Notebook: redesigning a small protein binder for an SPFH domain / Band 7 family protein from Mycobacteriaceae

The surface to be covered has two parts: an exposed target strand, with the short loop that follows it, and a neighboring group of helices whose faces are rich in alanine, valine and leucine. A few charged target residues interrupt the greasy area. The binder is a minibinder, a single small chain that lays one strand and one long helix over this surface. Every structure here is a computed model, and each verdict on binding is read from such models; nothing has been measured at the bench.

Target sequence: MGIFTFNRITVSAGQCALEYRDGTLHRVLPPGRHRIDVAASVVRVEMREQVLTLAPQEVLTSDAVTLRITVALQFKVDDAVAYVEAAADPMAAVYLAAQIALRDLVAAVTADEVMQRAIALMPTRSPRRRGQPAPAPASR
Starting binder sequence: MKKSRTKLEVESSEEDGEPYITVKLTKYDEDGKVKSLSVKMKFPEISELSYEAAIKIAKAIFDVIFS

Computed backbone of the complex, before any changes:
Amino acid sequence: MGIFTFNRITVSAGQCALEYRDGTLHRVLPPGRHRIDVAASVVRVEMREQVLTLAPQEVLTSDAVTLRITVALQFKVDDAVAYVEAAADPMAAVYLAAQIALRDLVAAVTADEVMQRAIALMPTRSPRRRGQPAPAPASR
Amino acid sequence: MKKSRTKLEVESSEEDGEPYITVKLTKYDEDGKVKSLSVKMKFPEISELSYEAAIKIAKAIFDVIFS
């Protein structure tokens, strides 16, 4: 038989903790020491950048050329509740979303378009901000 | 209806000789609530396609988390 003590937790800097009671979110705990309900469960969430490395992706262009692309991600979300409640395994959901987005992007272009776009960005150019990529010519 | 606003910030840089693109998406809803996602992505090289991929991936992740 275990020893019953006060339920106290310490939330590390850079994290928060979600306190659930009977499956319902009770509160969000910032870094620091907290007393929690003995009936509660706690989910700790990393609020700092999280690293996700996609295995090399073999994706098809619209003209059926296979490309092998590697992407490494670091992401940060400022809403721990949204992240935790997005899926049973939020990291797997993020991985799948990135994988599908990349596949859909490549499927919409030909291999020649991939090569043309790769060549159009020469060294030392600054990328343009907001919704418009680098200043490629309007002609295709 | 009340109006929401979306802010998209895209920057590229280099770390240890490896180029990367950072995309930050911020959505402000009509109640003043803020939803934000920042994604840093490393690519073998920076190109127009790399920017398109970075933006598309960041939007897809945002939609999964904040759906």
């Amino acid at each position: 038989m275990g020893i019953f003590t006060f339920n106290r937790i310490t939330v590390s800097a850079g994290q928060c903790a979600l306190e659930y009671r009977d499956g319902t979110l009770h509160r969000v705990l910032p870094p620091g020491r907290h007393r929690i309900d003995v009936a509660a469960s706690v989910v700790r969430v990393e609020m700092r950048e999280q690293v996700l490395t996609l295995a090399p992706q073999e994706v098809l262009t619209s003209d059926a050329v296979t490309l092998r692309i590697t992407v490494a991600l670091q992401f940060k979300v400022d809403d721990a509740v949204a992240y935790v409640e997005a899926a049973a395994d939020p990291m797997a959901a993020v991985y799948l979303a990135a994988q599908i987005a990349l596949r859909d992007l490549v499927a919409a272009v030909t291999a020649d378009e991939v090569m043309q776009r790769a060549i159009a960005l020469m060294p030392t150019r600054s990328p343009r901000r907001r919704g418009q990529p680098a200043p490629a010519p309007a002609s295709r | 209806m009340k109006k929401s606003r979306t802010k998209l910030e895209v920057e590229s840089s280099e770390e240890d000789g490896e180029p990367y693109i950072t995309v930050k998406l911020t959505k402000y809803d009509e109640d003043g609530k803020v939803k934000s996602l920042s994604v840093k992505m490393k690519f073998p090289e920076i190109s127009e396609l790399s920017y398109e991929a970075a933006i598309k991936i960041a939007k897809a992740i945002f939609d999964v988390i904040f759906s």

In the starting model, the binder's strand 3 runs along the target strand. The backbones of S36, S38, K40 and K42 hydrogen-bond with target residues D78, K76, Q74 and A72, while V39 and M41 rest on F75, V71 and L73. The binder's helix 1 covers the target helices: L49 meets L105 and V114, E52 pairs its charge with R117, K56 lies by A101, D104 and L105, and I61, V64 and I65 fill the greasy stretch around A93, V94 and A97. F66 ends the helix near D79 and A82. This design is the first baseline.

The first variant carries V39->I, I46->G, Y51->W and K56->E. It comes out far behind the baseline in the prediction. Before the change, binder V39 rests on target F75, Y51 on L121, and K56 on A101, D104 and L105, while I46 has no steady partner. Afterwards the model no longer places the binder reliably, so there are no new contacts to read. One likely contributor is K56->E, which puts a negative charge where a positive one sat close to the acidic D104. The four mutations arrive together, so the blame cannot be divided. The baseline stays.

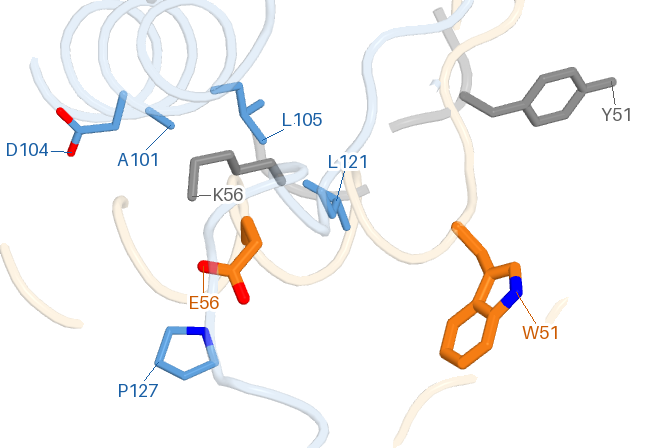
Close-up of K56->E and Y51->W, with the old side chains in gray, the new ones in orange, and target residues A101, D104, L105, L121 and P127 in blue. Only one of the repeated predictions is pictured each time, with dashes for its possible hydrogen bonds; the text goes by what most predictions agree on, which may be fewer bonds.

Next is a single mutation, S38->I, in the middle of strand 3. In the prediction this variant, too, falls far behind. The backbone of S38 hydrogen-bonds with target K76 in the baseline; with I38 the binder has no dependable placement. Isoleucine is bulkier and greasier than serine, which may suit this spot beside a lysine poorly, but the model does not settle the point. The baseline is unchanged.

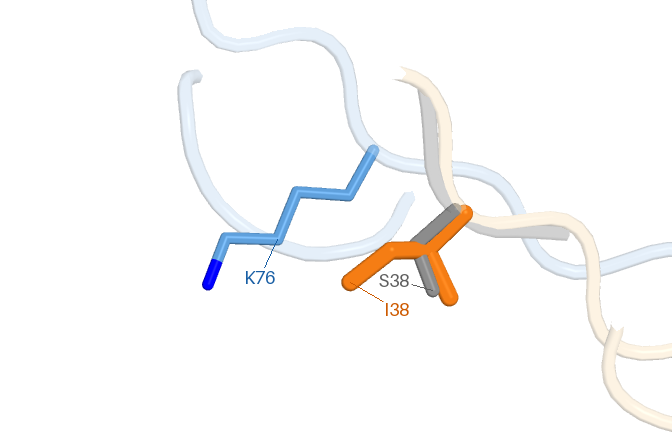
Close-up of S38->I near target K76, with the variant laid onto the earlier design's pose.

The same S38->I now returns with T6->D, L8->Q and S12->F. This variant comes out ahead in the prediction and becomes the new baseline. Binder residues 6, 8 and 12 have no steady target contact before or after. I38 only grazes Q74, F75 and K76, the binder shifts its pose, and I65 gives up its contact with V77. The listed contacts do not explain the gain. What the pair of variants does show is that I38 is acceptable in some sequence settings and not in others; which of the three companions matters is unknown.

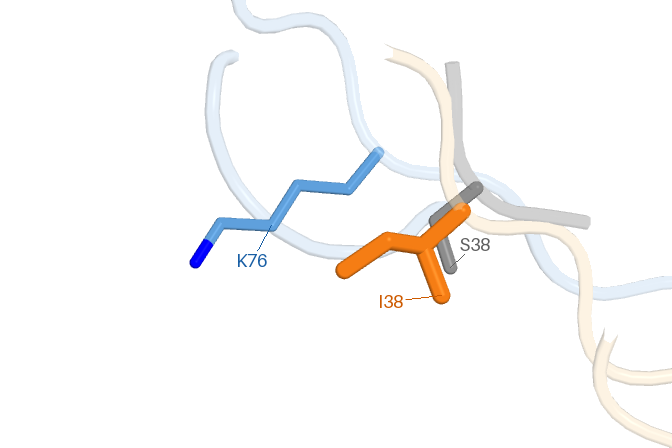
Close-up of S38->I near target K76.

On this baseline, the next variant combines K35->Q, Y51->K, I61->V and F66->W. It lands far behind in the prediction. K35 touches nothing steadily, Y51 now leans on target P127, I61 sits against V94, and F66 lies by D79 and A82. With the mutations in, none of these contacts can be read, because the placement is unreliable. Tryptophan's extra bulk at the helix end may be part of the trouble, though the other three changes are equally open to suspicion. The baseline holds.

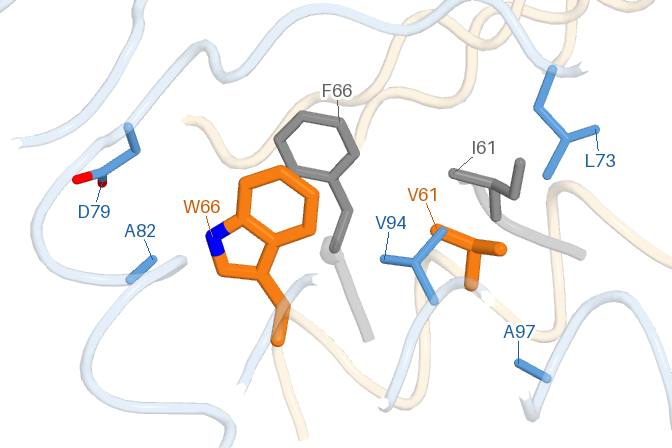
Close-up of F66->W and I61->V, with target residues L73, D79, A82, V94 and A97.

Another variant brings I38->T, K42->T, E52->D and I61->M. Far behind is again where the prediction puts it. In the baseline, I38 grazes the target strand, the K42 backbone hydrogen-bonds with A72, E52 lies on L105, and I61 meets V94. The variant has no trustworthy pose, and the contacts cannot say which mutation does the harm. It is set aside.

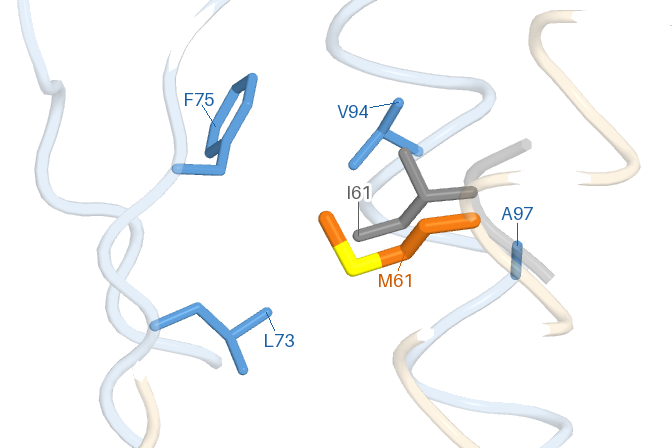
Close-up of I61->M, with target residues L73, F75, V94 and A97.

F66->Y is tried alone, at the end of helix 1. This variant comes out far ahead in the prediction, and it is the new baseline. Y66 keeps the neighbors F66 had, target D79 and A82, and elsewhere M41 adds a contact with V71. The two side chains differ by one hydroxyl group, so a likely reason is that a ring with a polar tip is better suited to a site where acidic D79 lies next to small A82. No new hydrogen bond is seen, so this remains an inference.

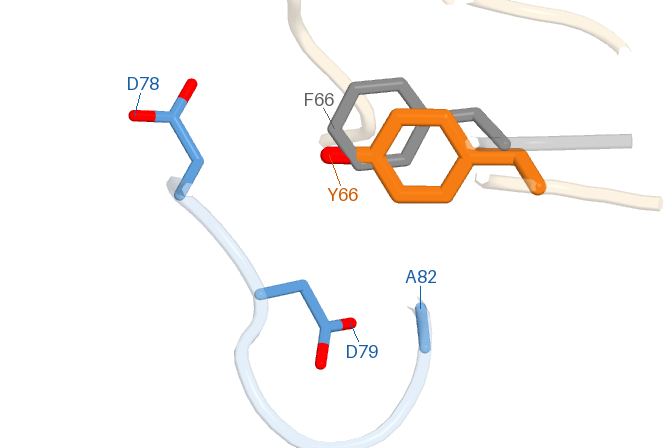
Close-up of F66->Y, with target residues D78, D79 and A82.

I65->Y, also alone, changes the neighboring helix position. The variant drops far behind in the prediction. I65 rests on target A82 and Y83; Y65 touches F75, Y83 and V94 instead, while V39 moves from L73 to F75 and I57 gains L102. Contacts are therefore plentiful, and their number does not explain the result. Perhaps the larger ring disturbs a fit that isoleucine fills neatly. The baseline keeps I65.

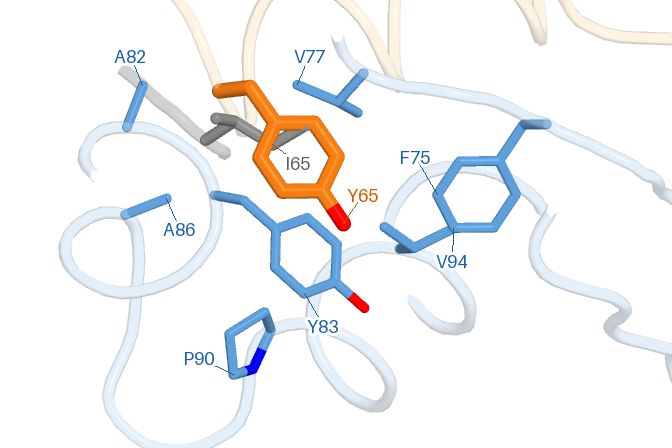
Close-up of I65->Y, with target residues F75, V77, A82, Y83, A86, P90 and V94.

The next variant makes I38->L, V39->F, K42->R and E45->Q, mostly along strand 3. In the prediction it trails the baseline by a wide margin. L38 grazes the same residues as I38, the backbone of R42 still hydrogen-bonds with A72, and residue 45 remains free of the target. The visible difference is at 39, where valine rests on L73 and phenylalanine on F75. That swap hardly accounts for so large a drop, and the mutations are not separated. Nothing is carried forward.

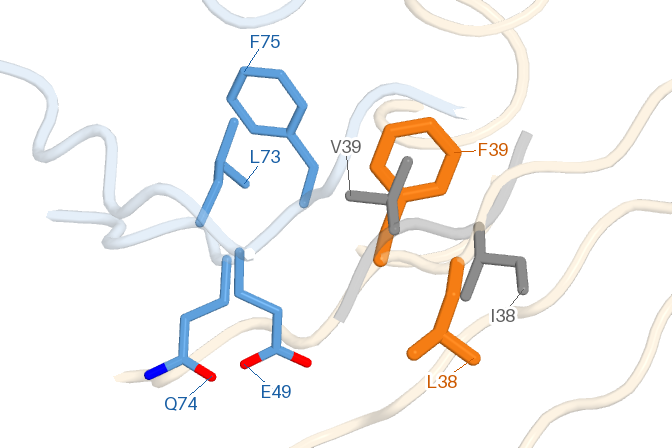
Close-up of V39->F and I38->L, with target residues E49, L73, Q74 and F75.

M41->L, K42->R, I61->Y and Y66->F come next. This variant is far behind in the prediction, without a dependable pose. The baseline has M41 on V71 and L73, the K42 backbone bonded to A72, I61 on V94, and Y66 by D79 and A82. Y66->F undoes a change that helped by itself, so it probably costs something here; how much the others add is unclear. The baseline remains.

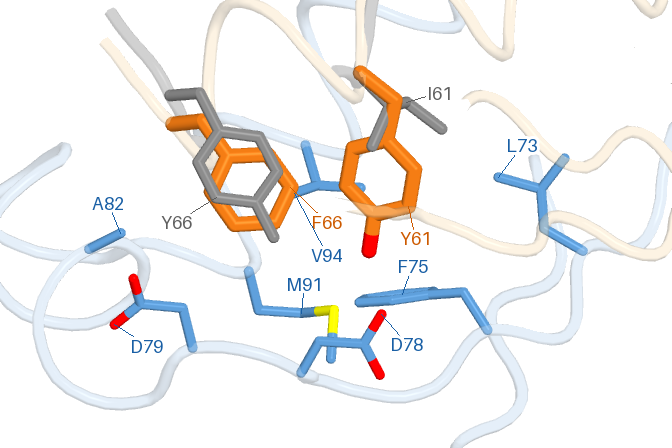
Close-up of I61->Y and Y66->F, with the variant laid onto the earlier design's pose and target residues L73, F75, D78, D79, A82, M91 and V94.

A further variant holds L37->M, E48->L, I61->F and Y66->Q. It, too, comes out far behind in the prediction, and the binder is not placed with confidence. L37 had only light contact with F75, K76 and D78, while E48 lay against R117 and L121, I61 against V94, and Y66 by D79 and A82. E48->L removes a negative charge beside the positive R117, a plausible loss among several. The baseline stands.

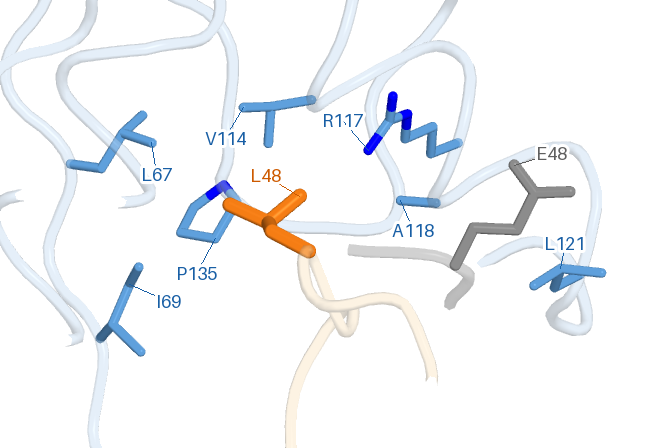
Close-up of E48->L, with the variant laid onto the earlier design's pose and target residues L67, I69, V114, R117, A118, L121 and P135.

S36->A, K40->R, E45->R and E48->I are combined next. Far behind, says the prediction, although this time the pose is readable. A36 loses the hydrogen bond to D78 and merely brushes it. R40 keeps the backbone bond with Q74 and gains a salt bridge with target E49. R45 lightly meets A118, and I48 lies on R117 and M122 instead of R117 and L121. The new salt bridge evidently does not rescue the variant; losing polar and charged partners at 36 and 48 may outweigh it. The baseline does not move.

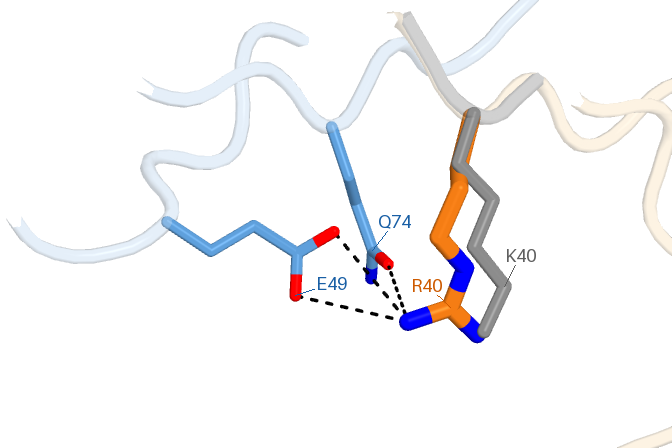
Close-up of K40->R, with target residues E49 and Q74.

K56->F is tested alone in the middle of helix 1. The variant comes out behind in the prediction, by a plain margin rather than a huge one. K56 lies along A101, D104 and L105; F56 keeps only L105, and nearby E52 lets go of L105. Phenylalanine has no positive charge to offer D104, which is a likely reason and agrees with the poor showing of the earlier variant containing K56->E. Lysine stays in the baseline.

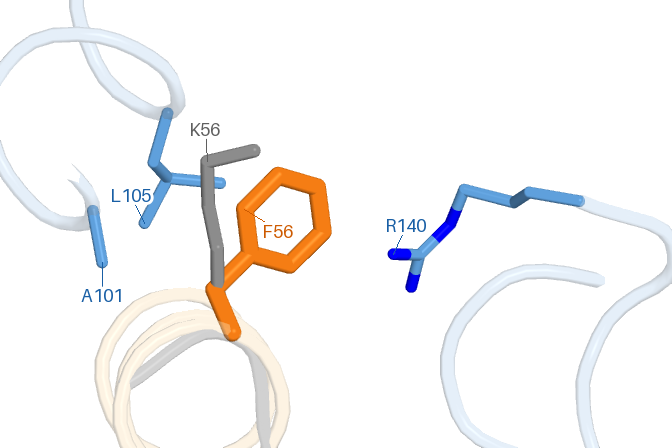
Close-up of K56->F, with the old binder laid onto the new pose and target residues A101, L105 and R140.

The next variant has L49->V, E52->D, A53->F and Y66->L. In the prediction it is far behind, with no reliable placement. L49 sits on L105 and V114, E52 touches L105 and pairs with R117, A53 lightly meets L102 and L105, and Y66 lies by D79 and A82. Replacing small A53 with a large ring may crowd the helices, but three other contact positions change as well. The baseline is kept.

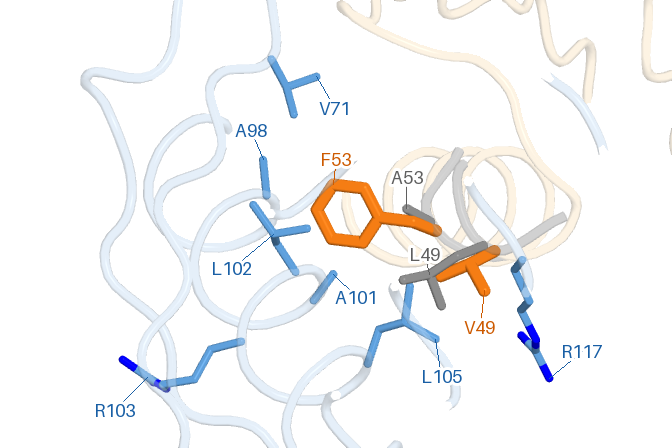
Close-up of L49->V and A53->F, with the variant laid onto the earlier design's pose and target residues V71, A98, A101, L102, R103, L105 and R117.

E45->D, I46->P, L49->E and I61->L follow. This variant also finishes far behind in the prediction, its pose unsettled. E45 has no steady partner, I46 only grazes L121, L49 fills the space by L105 and V114, and I61 meets V94. L49->E places a charge against two greasy residues, which probably hurts, though it is not tested apart from the rest. The baseline is retained.

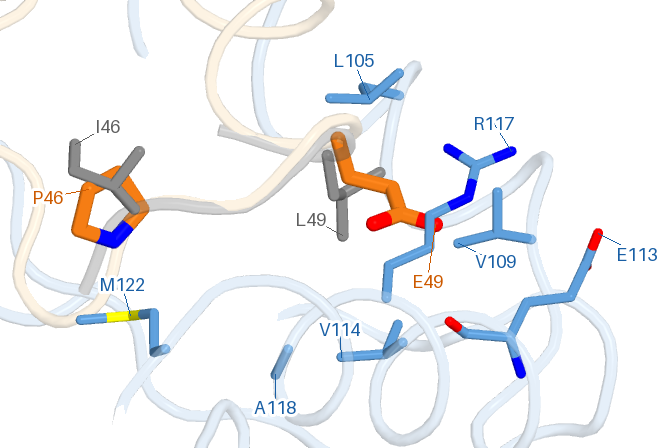
Close-up of L49->E and I46->P, with the variant laid onto the earlier design's pose and target residues L105, V109, E113, V114, R117, A118 and M122.

Y51->L is made alone. The variant is level with the baseline in the prediction, so the baseline stays. Neither Y51 nor L51 holds a steady target contact in these models, which fits the flat result. Nearby, S47 settles on A118 and the E48 backbone gains a hydrogen bond with R117, with no visible benefit.

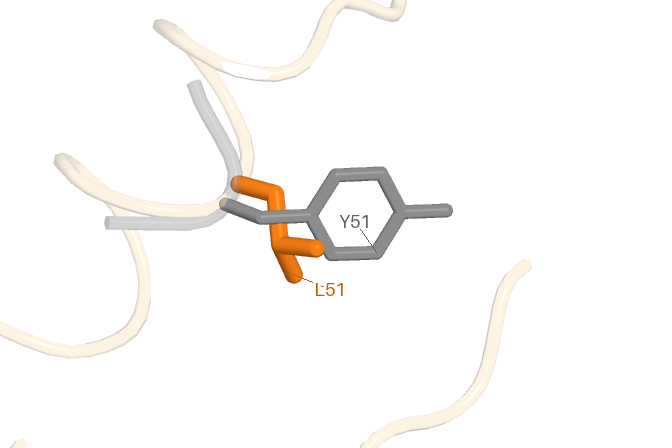
Close-up of Y51->L, where no target residue is close enough to be drawn.

Now F12->Y, S47->N, S50->A and V64->L go in together. This variant comes out ahead in the prediction and becomes the baseline. Y12 just reaches P135, N47 rests on A118 and L121 where S47 had only light contact, and residue 50 stays clear of the target. L64 keeps A93 and adds V94, and I57 gains L102. Leucine's slightly larger greasy side chain may help at 64, but the credit belongs to the group until the mutations are separated.

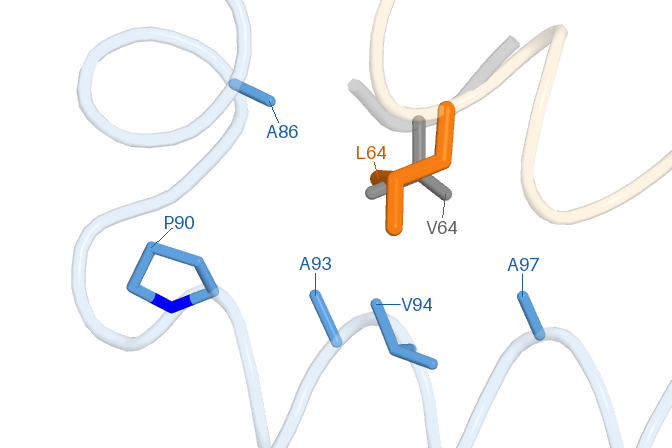
Close-up of V64->L, with target residues A86, P90, A93, V94 and A97.

E48->M, L49->W, Y51->V and I61->F form the next variant. It is far behind in the prediction and has no firm pose. E48 had R117 and L121, L49 had L105 and V114, Y51 had L121, and I61 had V94. Methionine carries no charge to match R117, one possible cause among four. The baseline is unchanged.

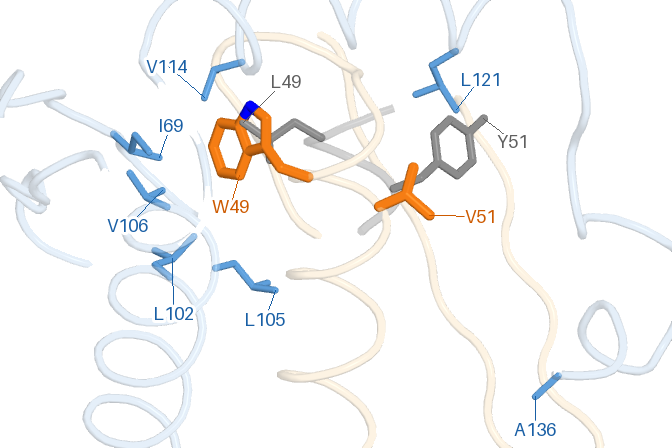
Close-up of L49->W and Y51->V, with target residues I69, L102, L105, V106, V114, L121 and A136.

The best design overall is therefore the variant that introduced Y12, N47, A50 and L64, on top of D6, Q8, I38 and Y66 from earlier rounds. It comes out far ahead of the starting design in the prediction, with a confident modelled interface.

Final binder sequence: MKKSRDKQEVEYSEEDGEPYITVKLTKYDEDGKVKSLIVKMKFPEINELAYEAAIKIAKAIFDLIYS

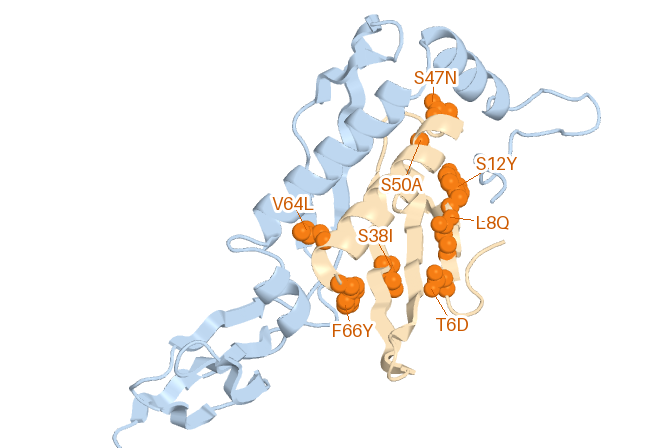
The whole final complex, with the target in pale blue, the binder in pale orange, and the side chains that differ from the start as orange spheres.

What this target wants, as far as the predictions go, is a strand and a helix working together. Along the strand, they favor keeping the backbone pairing of K40 and K42 with Q74 and A72, with medium-sized greasy side chains at 39 and 41 facing V71 and L73. Position 38 depends on its surroundings: isoleucine fails alone yet is carried in the best design.

On the helix, the clearest lessons come from single mutations. Position 66 favors tyrosine over phenylalanine beside D79 and A82. Position 65 favors isoleucine over tyrosine. Position 56 favors lysine, near D104, over phenylalanine. Position 51 tolerates tyrosine or leucine equally.

Other advice is less certain, because the mutations came in groups. Greasy L49 by L105 and V114, I61 by V94, and acidic E48 and E52 near R117 are sensible to keep, since every variant that alters them falls far behind. Leucine at 64 and asparagine at 47 belong to a group that helps. The predictions advise against oversized rings in the close-packed helix, charge in its greasy patches, and the loss of acids facing R117. They also warn that more contacts, or even a new salt bridge, do not guarantee a better design.